Side-chain substitutions in a minibinder against a bacterial tRNA methyltransferase domain

The target surface covered by the binder was largely helical: a patch of aliphatic and aromatic side chains, bordered by charged and polar groups and extended by neighbouring loops. It belonged to a bacterial tRNA (guanine-N(1)-)-methyltransferase C-terminal domain-containing protein, and the 66-residue minibinder met it with its first and third helices. All structures and binding changes described here were predicted by computation, not observed in experiments.

Target sequence: MTDFRLYLAVVHHPVYNKYHEIVTTSIVIHDIHDITRAGKTYGAKAMYEVEPLPQEQQIALRIAHFWNEGFGLQYNPNRAESLSLLRVVSHFEEAVAEIQHAEGEKPVLVATSARTFANSIGYMAIGEKIRSADHPYLLVFGTGFGLADEIMAQMDYVLEPIWGPTEFNHLSVRSAAAIILDRLLGRS

Starting binder sequence: MSEEEKEILFFVHLKAYESFQEKMFDDEFIKETVKALGFKNEDEAEALFAKIHLKFLKALLAIDKL

Co-folded model of the target and the binder:
């Protein structure tokens, strides 16, 4: 269908809370469904939940089993197709390593942020790069109050913040992912 | 309990868990909880929700052992 190599990561650790402390967030079940559906729609090859807490990992994998292989497959097979994108890893570097192994090269790392950085880039430029299929790309989404500096420092590019006509800038991760994917790869 | 019954039980509890996750991140529900149950502030209510979330998660994972 497409020849580009796109991956998504949702990072639960390390991220900031509202007090600028490093925390781990929980996996949100609706994010799994909505982001894998968006990923499938826009041609992503996998979506990584980066979550170090074992019980959070176990429930994400159990949900995937229910829909991909268990009782849910016969109940709603369309979810199996999108949920096949789900991967669960403990640390961000594991997602990068898995993509490198699968693709034969390290992906270009592209973060999203509510802040502008020196390496900020526009959506059209990244969309053109992805569609050129020159490299694999990993879009990195933060949870909580944003990716920790340790993760941001590894990024090759940072997308400009999503701005609406107001100053409110607190989209859920699944909403931000859908908007960003459409800005990058939408047909119009 | 049969494997089918476990899967149905898992699904029912999963839907309850999904609903709880929505509520625990809902600012209006948090404010209602503070007011209704007499918490000092939203942080105190959120701490309780985190504890309930963990218990709910453990219960969900335990269904396969029934």
């Amino acid at each position: 269908m497409t020849d580009f190599r796109l991956y998504l990561a949702v990072v639960h650790h390390p991220v900031y809370n509202k007090y600028h402390e490093i925390v781990t967030t929980s996996i949100v079940i609706h994010d799994i469904h909505d982001i894998t559906r968006a990923g499938k729609t826009y041609g992503a090859k996998a979506m990584y939940e980066v979550e170090p807490l074992p019980q959070e990992q176990q429930i994400a994998l159990r949900i995937a089993h229910f829909w991909n292989e268990g009782f849910g497959l016969q109940y709603n097979p369309n979810r199996a197709e999108s949920l096949s994108l789900l991967r669960v890893v403990s640390h961000f570097e594991e997602a990068v390593a898995e993509i490198q192994h699968a693709e034969g090269e390290k992906p270009v790392l592209v973060a999203t942020s509510a802040r502008t950085f020196a390496n900020s880039i526009g959506y059209m430029a990244i969309g053109e790069k992805i569609r050129s299929a020159d490299h694999p790309y990993l879009l990195v989404f933060g949870t909580g109050f944003g990716l920790a500096d340790e993760i941001m420092a590894q990024m090759d590019y940072v997308l400009e913040p999503i701005w609406g006509p107001t100053e409110f800038n607190h989209l859920s991760v699944r909403s931000a992912a859908a908007i960003i994917l459409d800005r990058l790869l939408g047909r119009s | 309990m049969s494997e089918e019954e476990k899967e149905i039980l898992f699904f029912v509890h999963l839907k309850a868990y999904e609903s709880f996750q929505e509520k625990m991140f809902d600012d209006e529900f948090i404010k209602e909880t503070v007011k209704a149950l007499g918490f000092k502030n939203e942080d105190e209510a959120e701490a309780l929700f985190a504890k309930i979330h963990l218990k709910f998660l453990k219960a969900l994972l335990a269904i396969d052992k029934l």

Each step made substitutions in the current lead, the best design up to that point, and was judged against it. The starting binder was the first lead.

Step 1. With E22L/H53R/L61F, predicted affinity fell sharply, and the lead was unchanged. Binder E22 had hydrogen-bonded to target H30, binder H53 had only grazed the surface, and binder L61 had rested against target Q55, Q58 and I59. The variant could not be placed reliably, so its contacts were unknown. Leucine cannot supply that hydrogen bond, but the other substitutions may have mattered as much.

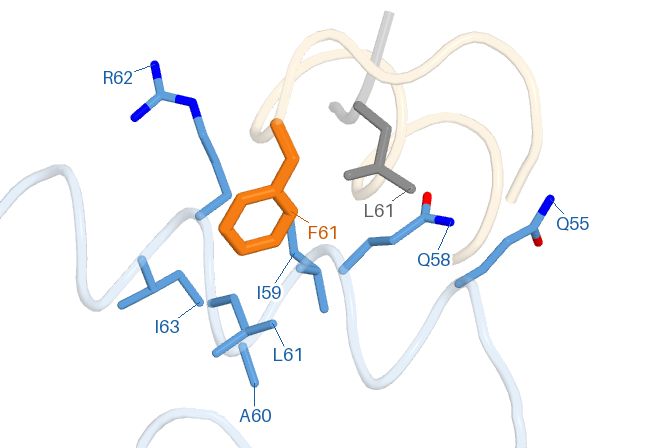
Binder L61F, laid onto the earlier design's pose, beside target Q55, Q58, I59 and R62, with the old side chain gray, the new one orange and target residues blue. Here and below, any dashes link polar atoms that lie close in one sampled model; the description keeps to bonds found in a majority of the models.

Step 2. F11H/K15I/D43N underperformed badly in silico and was set aside. In the lead, binder F11 lay against target F66 and W67, while binder D43 formed a salt bridge with target K18 and a hydrogen bond with target Y19. No dependable pose emerged for the variant. A more polar ring and the loss of an acid plausibly outweighed any relief from removing binder K15, a positive charge close to target R79.

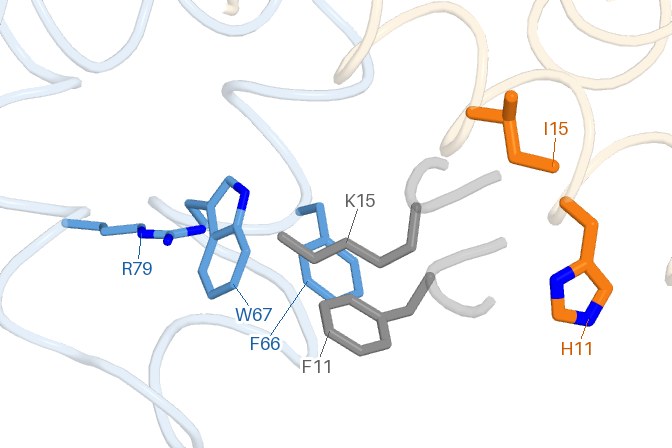
Binder F11H/K15I, laid onto the earlier design's pose, with target F66, W67 and R79.

Step 3. F10Q/D43V made the modelled interaction much weaker and was not kept. Binder F10 had covered target I59, R62 and F66, a surface probably less suited to a polar amide, and valine could not reproduce the polar bonds of binder D43. The variant's placement was uncertain, and either substitution could have been responsible.

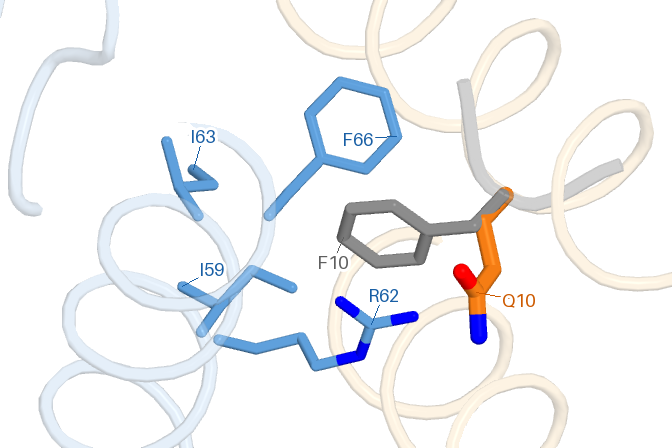
Binder F10Q, superimposed on the earlier design's pose, with target I59, R62, I63 and F66.

Step 4. After E7Q/F39L/D64E, predicted affinity fell, so the starting binder remained the lead. Binder E7 had formed a salt bridge with target R62 and leaned on target F66 and F71, whereas the neutral glutamine only brushed them. Binder E64 preserved the aspartate's salt bridge to that arginine, and loop position 39 made no lasting target contact in either form. The charge lost at position 7 was the likeliest cause, though it was not isolated.

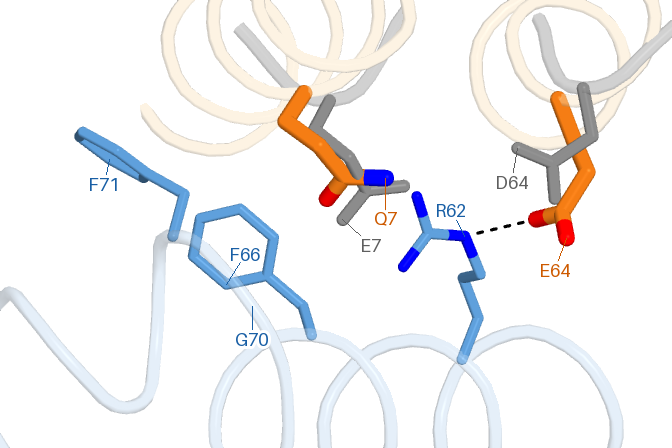
Binder E7Q/D64E with target R62, F66, G70 and F71.

Step 5. The F10Y/L14E/L60W variant underperformed in silico and was dropped. Binder Y10 gained a hydrogen bond to target R62 but left target I59. Binder E14 exchanged leucine's contact with target I63 for one with I29 and hydrogen bonds to H33 and W67. Binder W60 spread across target I29, I59, R62 and I63, while binder E7 lost its salt bridge. The added contacts may not have repaid the cost of burying a carboxylate and accommodating a large ring.

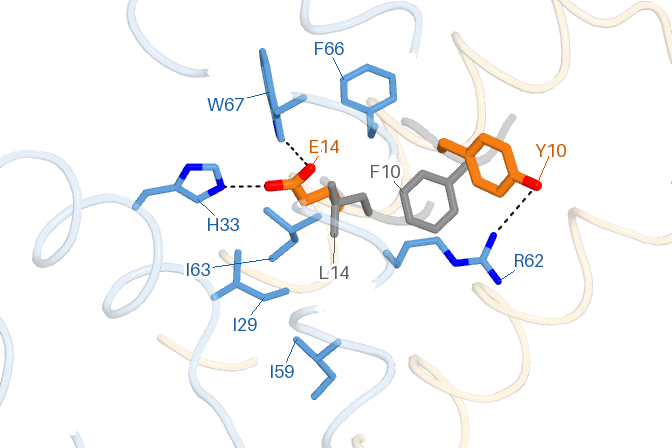
Binder F10Y/L14E among target I29, H33, I59, R62, I63, F66 and W67.

Step 6. With Y17F alone, predicted affinity rose, and the variant became the current lead. Both rings at this first-helix position lay against target I29, and elsewhere binder D43 added close contact with target Y19. Phenylalanine lacks only the hydroxyl, so a wholly nonpolar ring apparently suited the isoleucine's surroundings better, although the local contacts showed no difference.

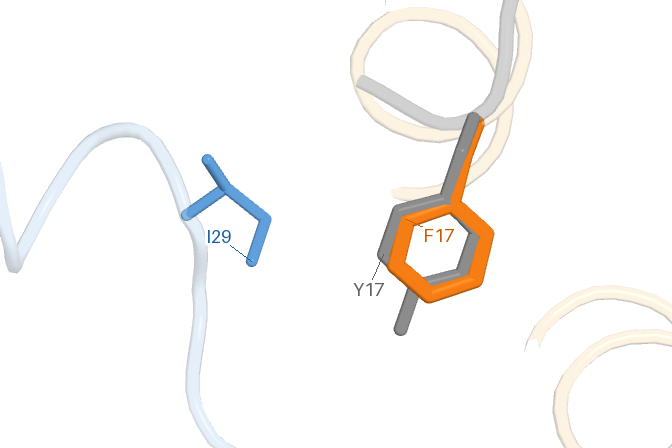
Binder Y17F next to target I29.

Step 7. F17H/D43E/E46R left the modelled interaction far weaker and was rejected. Binder H17 still reached target I29, but positions 43 and 46 on the third helix disengaged, giving up their salt bridges to target K18 and the hydrogen bond to target Y19. Glutamate may have been too long at 43, and arginine at 46 offered a positive charge to a lysine. A new hydrogen bond from binder H53 to target E56 did not compensate.

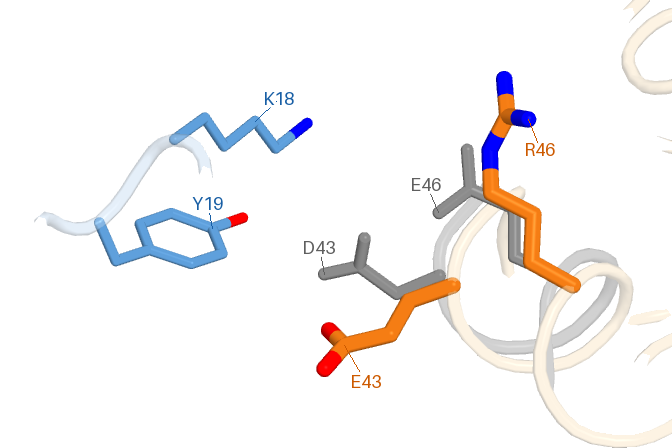
Binder D43E/E46R with target K18 and Y19.

Step 8. For I8T/F17L/Q21R, predicted affinity fell steeply, and the lead stood. Binder Q21 had hydrogen-bonded to the backbone of target I27 and I29, binder F17 had touched the latter residue, and binder I8 had no stable partner. Backbone bonds demand precise geometry, which a longer, charged arginine might not meet. Without a trustworthy pose for the variant, this remained conjecture.

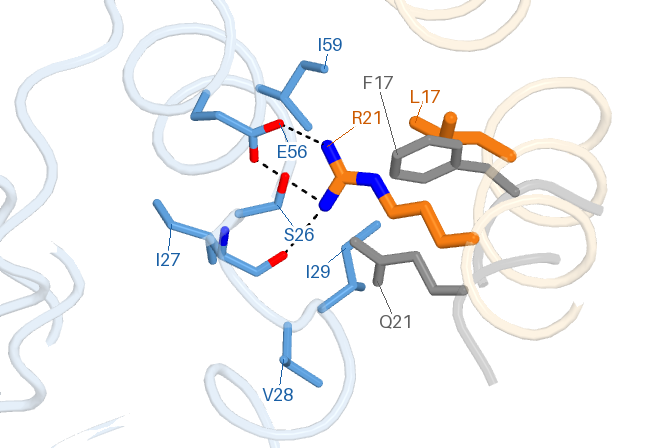
Binder F17L/Q21R with target S26, I27, V28, I29, E56 and I59.

Step 9. L61F, this time by itself, underperformed the current lead by a wide margin in silico and was discarded. The binder's leucine had fitted against target Q55, Q58 and I59. The ring lost Q55, and nearby binder L57 lost target E56, suggesting that a rigid, bulkier group sat poorly on this stretch of the third helix. This substitution might therefore have sufficed to explain step 1.

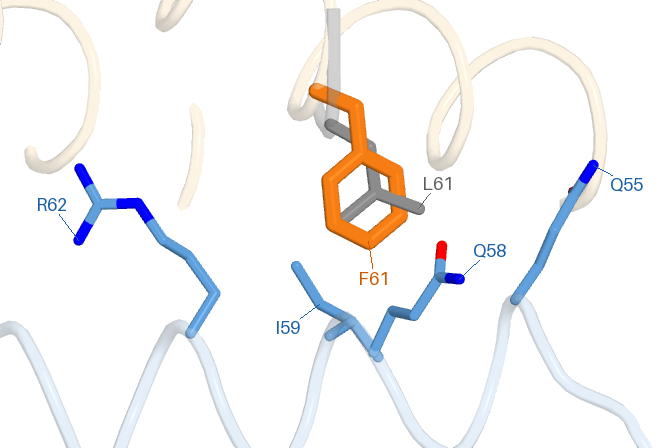
Binder L61F with target Q55, Q58, I59 and R62.

Step 10. L57I/K58Q made the modelled interaction stronger, and both substitutions were carried forward. Binder I57 stayed against target Q55 and I59, without leucine's contact to E56 in this model. Binder Q58 lay against target Q55 as the lysine had, and added a hydrogen bond to it. Either the differently branched side chain or the pairing of amides could have supplied the gain.

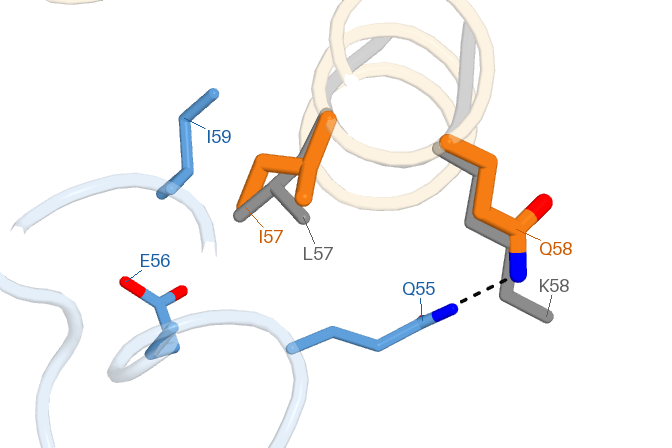
Binder L57I/K58Q with target Q55, E56 and I59.

Step 11. With I8V/E18D/I57L, predicted affinity fell a long way, and the lead was retained. Binder V8 touched target F71, as I8 did in this lead. Binder D18 kept glutamate's contacts with target I29 and H30 and added a hydrogen bond to the histidine, while binder L57 regained target E56. These contacts did not explain the loss, although the reversal at position 57 was consistent with a preference for isoleucine.

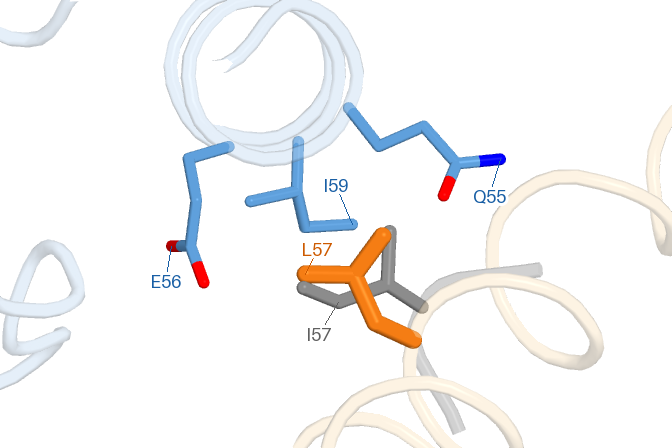
Binder I57L beside target Q55, E56 and I59.

Step 12. I8E/H53N/L60G outperformed the current lead in silico and replaced it. Binder E8 gave up isoleucine's contact with target F71, N53 remained as marginal to target S26 and E56 as the histidine had been, and G60 scarcely reached target I59, which leucine had contacted. The gains appeared elsewhere: binder F11 met target Y75, and binder L14 met target I29 and W67, although binder E46 lost its salt bridge. Removing bulk may have let the first helix settle more closely, but no single substitution could be credited.

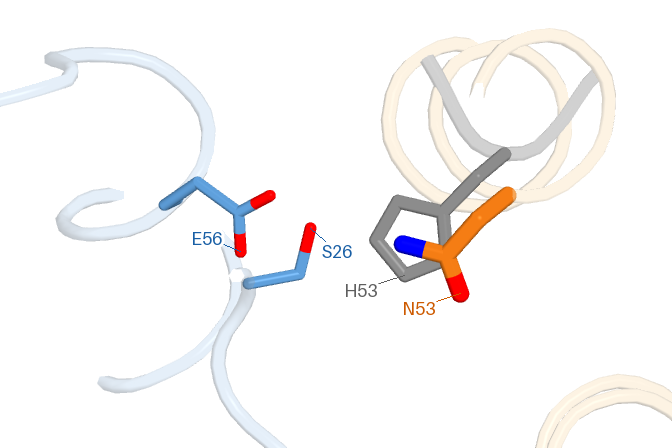
Binder H53N with target S26 and E56.

Step 13. Q58L left predicted affinity about level, and glutamine was kept. The binder's hydrogen bond to target Q55 gave way to simple packing against the same residue. That bond thus seemed dispensable, which pointed tentatively to I57, or to removal of the lysine, as the useful part of step 10.

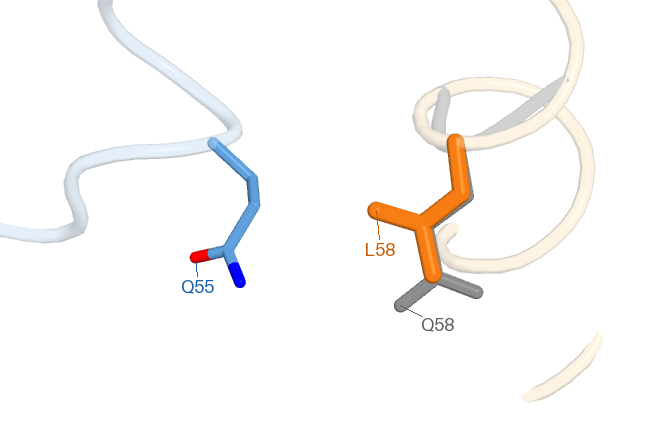
Binder Q58L next to target Q55.

Step 14. Under F10I, the modelled interaction became much weaker, so phenylalanine stayed. The binder's ring had spanned target I59, R62, I63 and F66, of which isoleucine reached only F66. Binder E7 also lost its salt bridge, and binder F11 lost target F71 and Y75, despite new contacts such as a hydrogen bond from binder H13 to target R62. Hydrophobicity alone appeared insufficient here; the site seemed to need the reach and flat face of the ring.

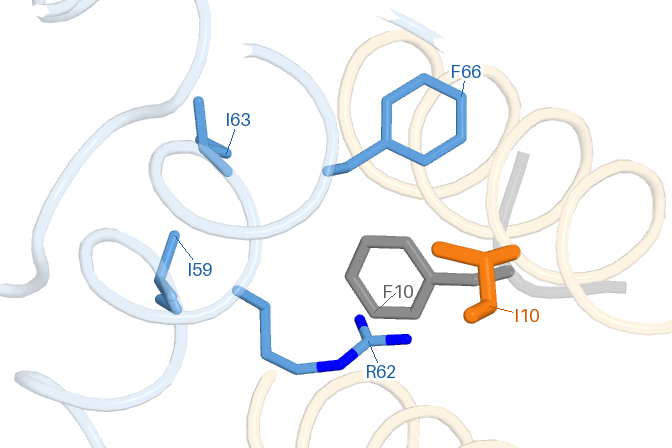
Binder F10I with target I59, R62, I63 and F66.

Step 15. E18D on its own roughly matched the current lead in silico and was not adopted. The shorter acid stayed against target I29 and replaced packing against target H30 with a hydrogen bond. Its tolerance made it a less likely cause of the loss in step 11, though the surrounding binder had since changed.

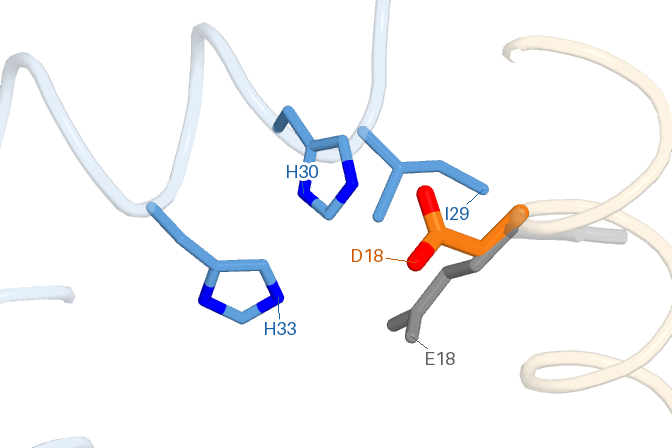
Binder E18D with target I29, H30 and H33.

Step 16. E7K/I57W brought a large fall in predicted affinity and was not carried forward. Binder K7 put a like charge in place of the salt bridge to target R62 and only skimmed target F66, E69 and F71. Binder W57 retained target E56 and I59 but lost Q55. The charge reversal echoed the loss in step 4, although the bulk of tryptophan could also have contributed.

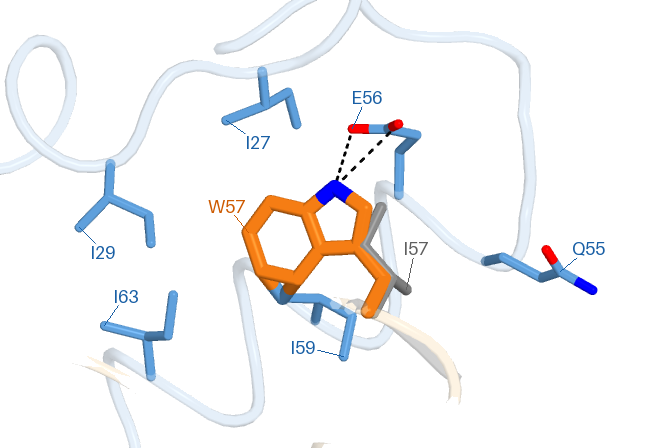
Binder I57W among target I27, I29, Q55, E56, I59 and I63.

Step 17. With K23L/I30T, the modelled interaction was essentially unchanged, as was the lead. Neither binder position, on the first and second helices respectively, engaged the target consistently before or after. The salt bridge between binder E46 and target K18 reappeared, as it had in step 15, without evident benefit.

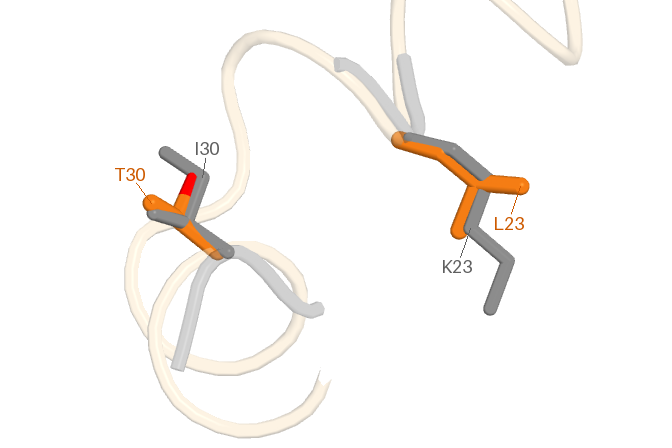
Binder K23L/I30T, with no target residue near enough to be drawn.

Step 18. F10D/K15Y underperformed heavily in silico and was set aside. Binder D10 formed a salt bridge with target R62, but binder E7 lost its own, and the ring's broad nonpolar contact vanished. Binder F11 again withdrew from target F71 and Y75. Binder Y15 removed the like charge near target R79 without finding a partner. The resemblance to step 14 suggested that losing F10 was the main cause.

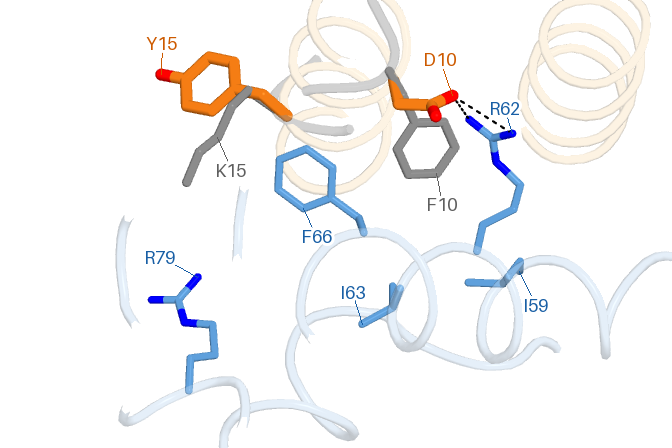
Binder F10D/K15Y with target I59, R62, I63, F66 and R79.

The best design overall was the lead from step 12, which carried I8E/Y17F/H53N/L57I/K58Q/L60G. It far outperformed the starting binder in silico, and its interface was predicted with confidence.

Final binder sequence: MSEEEKEELFFVHLKAFESFQEKMFDDEFIKETVKALGFKNEDEAEALFAKINLKFIQAGLAIDKL

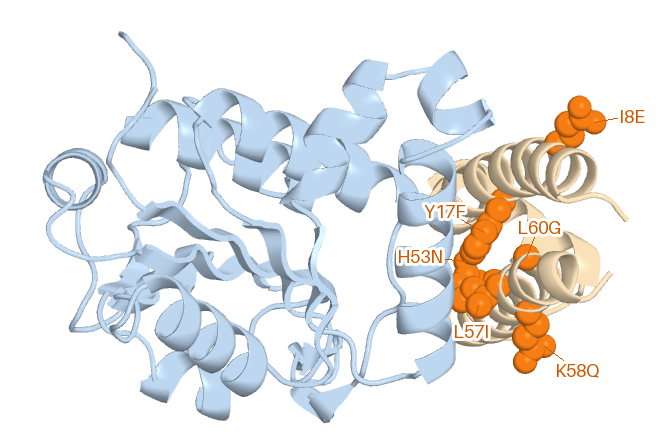
The whole final complex, with the target pale blue, the binder pale orange and the side chains that differ from the start as orange spheres.

Against this target, the predictions favored a nonpolar face on the binder's first helix, where F10, F11, L14 and F17 covered target I29, I59, I63, F66 and W67. Single substitutions supported phenylalanine over isoleucine at 10 and over tyrosine at 17, while the support for F11 and L14 came from their contacts and from combined changes. On the third helix, the predictions favored medium-sized aliphatic groups against target Q55 and I59: leucine at 61 and probably isoleucine at 57. Glycine was accepted at 60, and either glutamine or leucine at 58.

Around that core, the favored designs kept binder acids at 7 and 64 for target R62, D43 for target K18 and Y19, Q21 for the target backbone at I27 and I29, and E22 for target H30, although none was tested alone. Either acid served at binder position 18. The predictions argued against a ring at 61 and, less directly, against tryptophan at 57 or 60, polar groups in the nonpolar face, and removal of the acids at 7 and 43. An extra hydrogen bond or salt bridge did not reliably raise predicted affinity, which seemed to depend more on how well the nonpolar side chains fitted.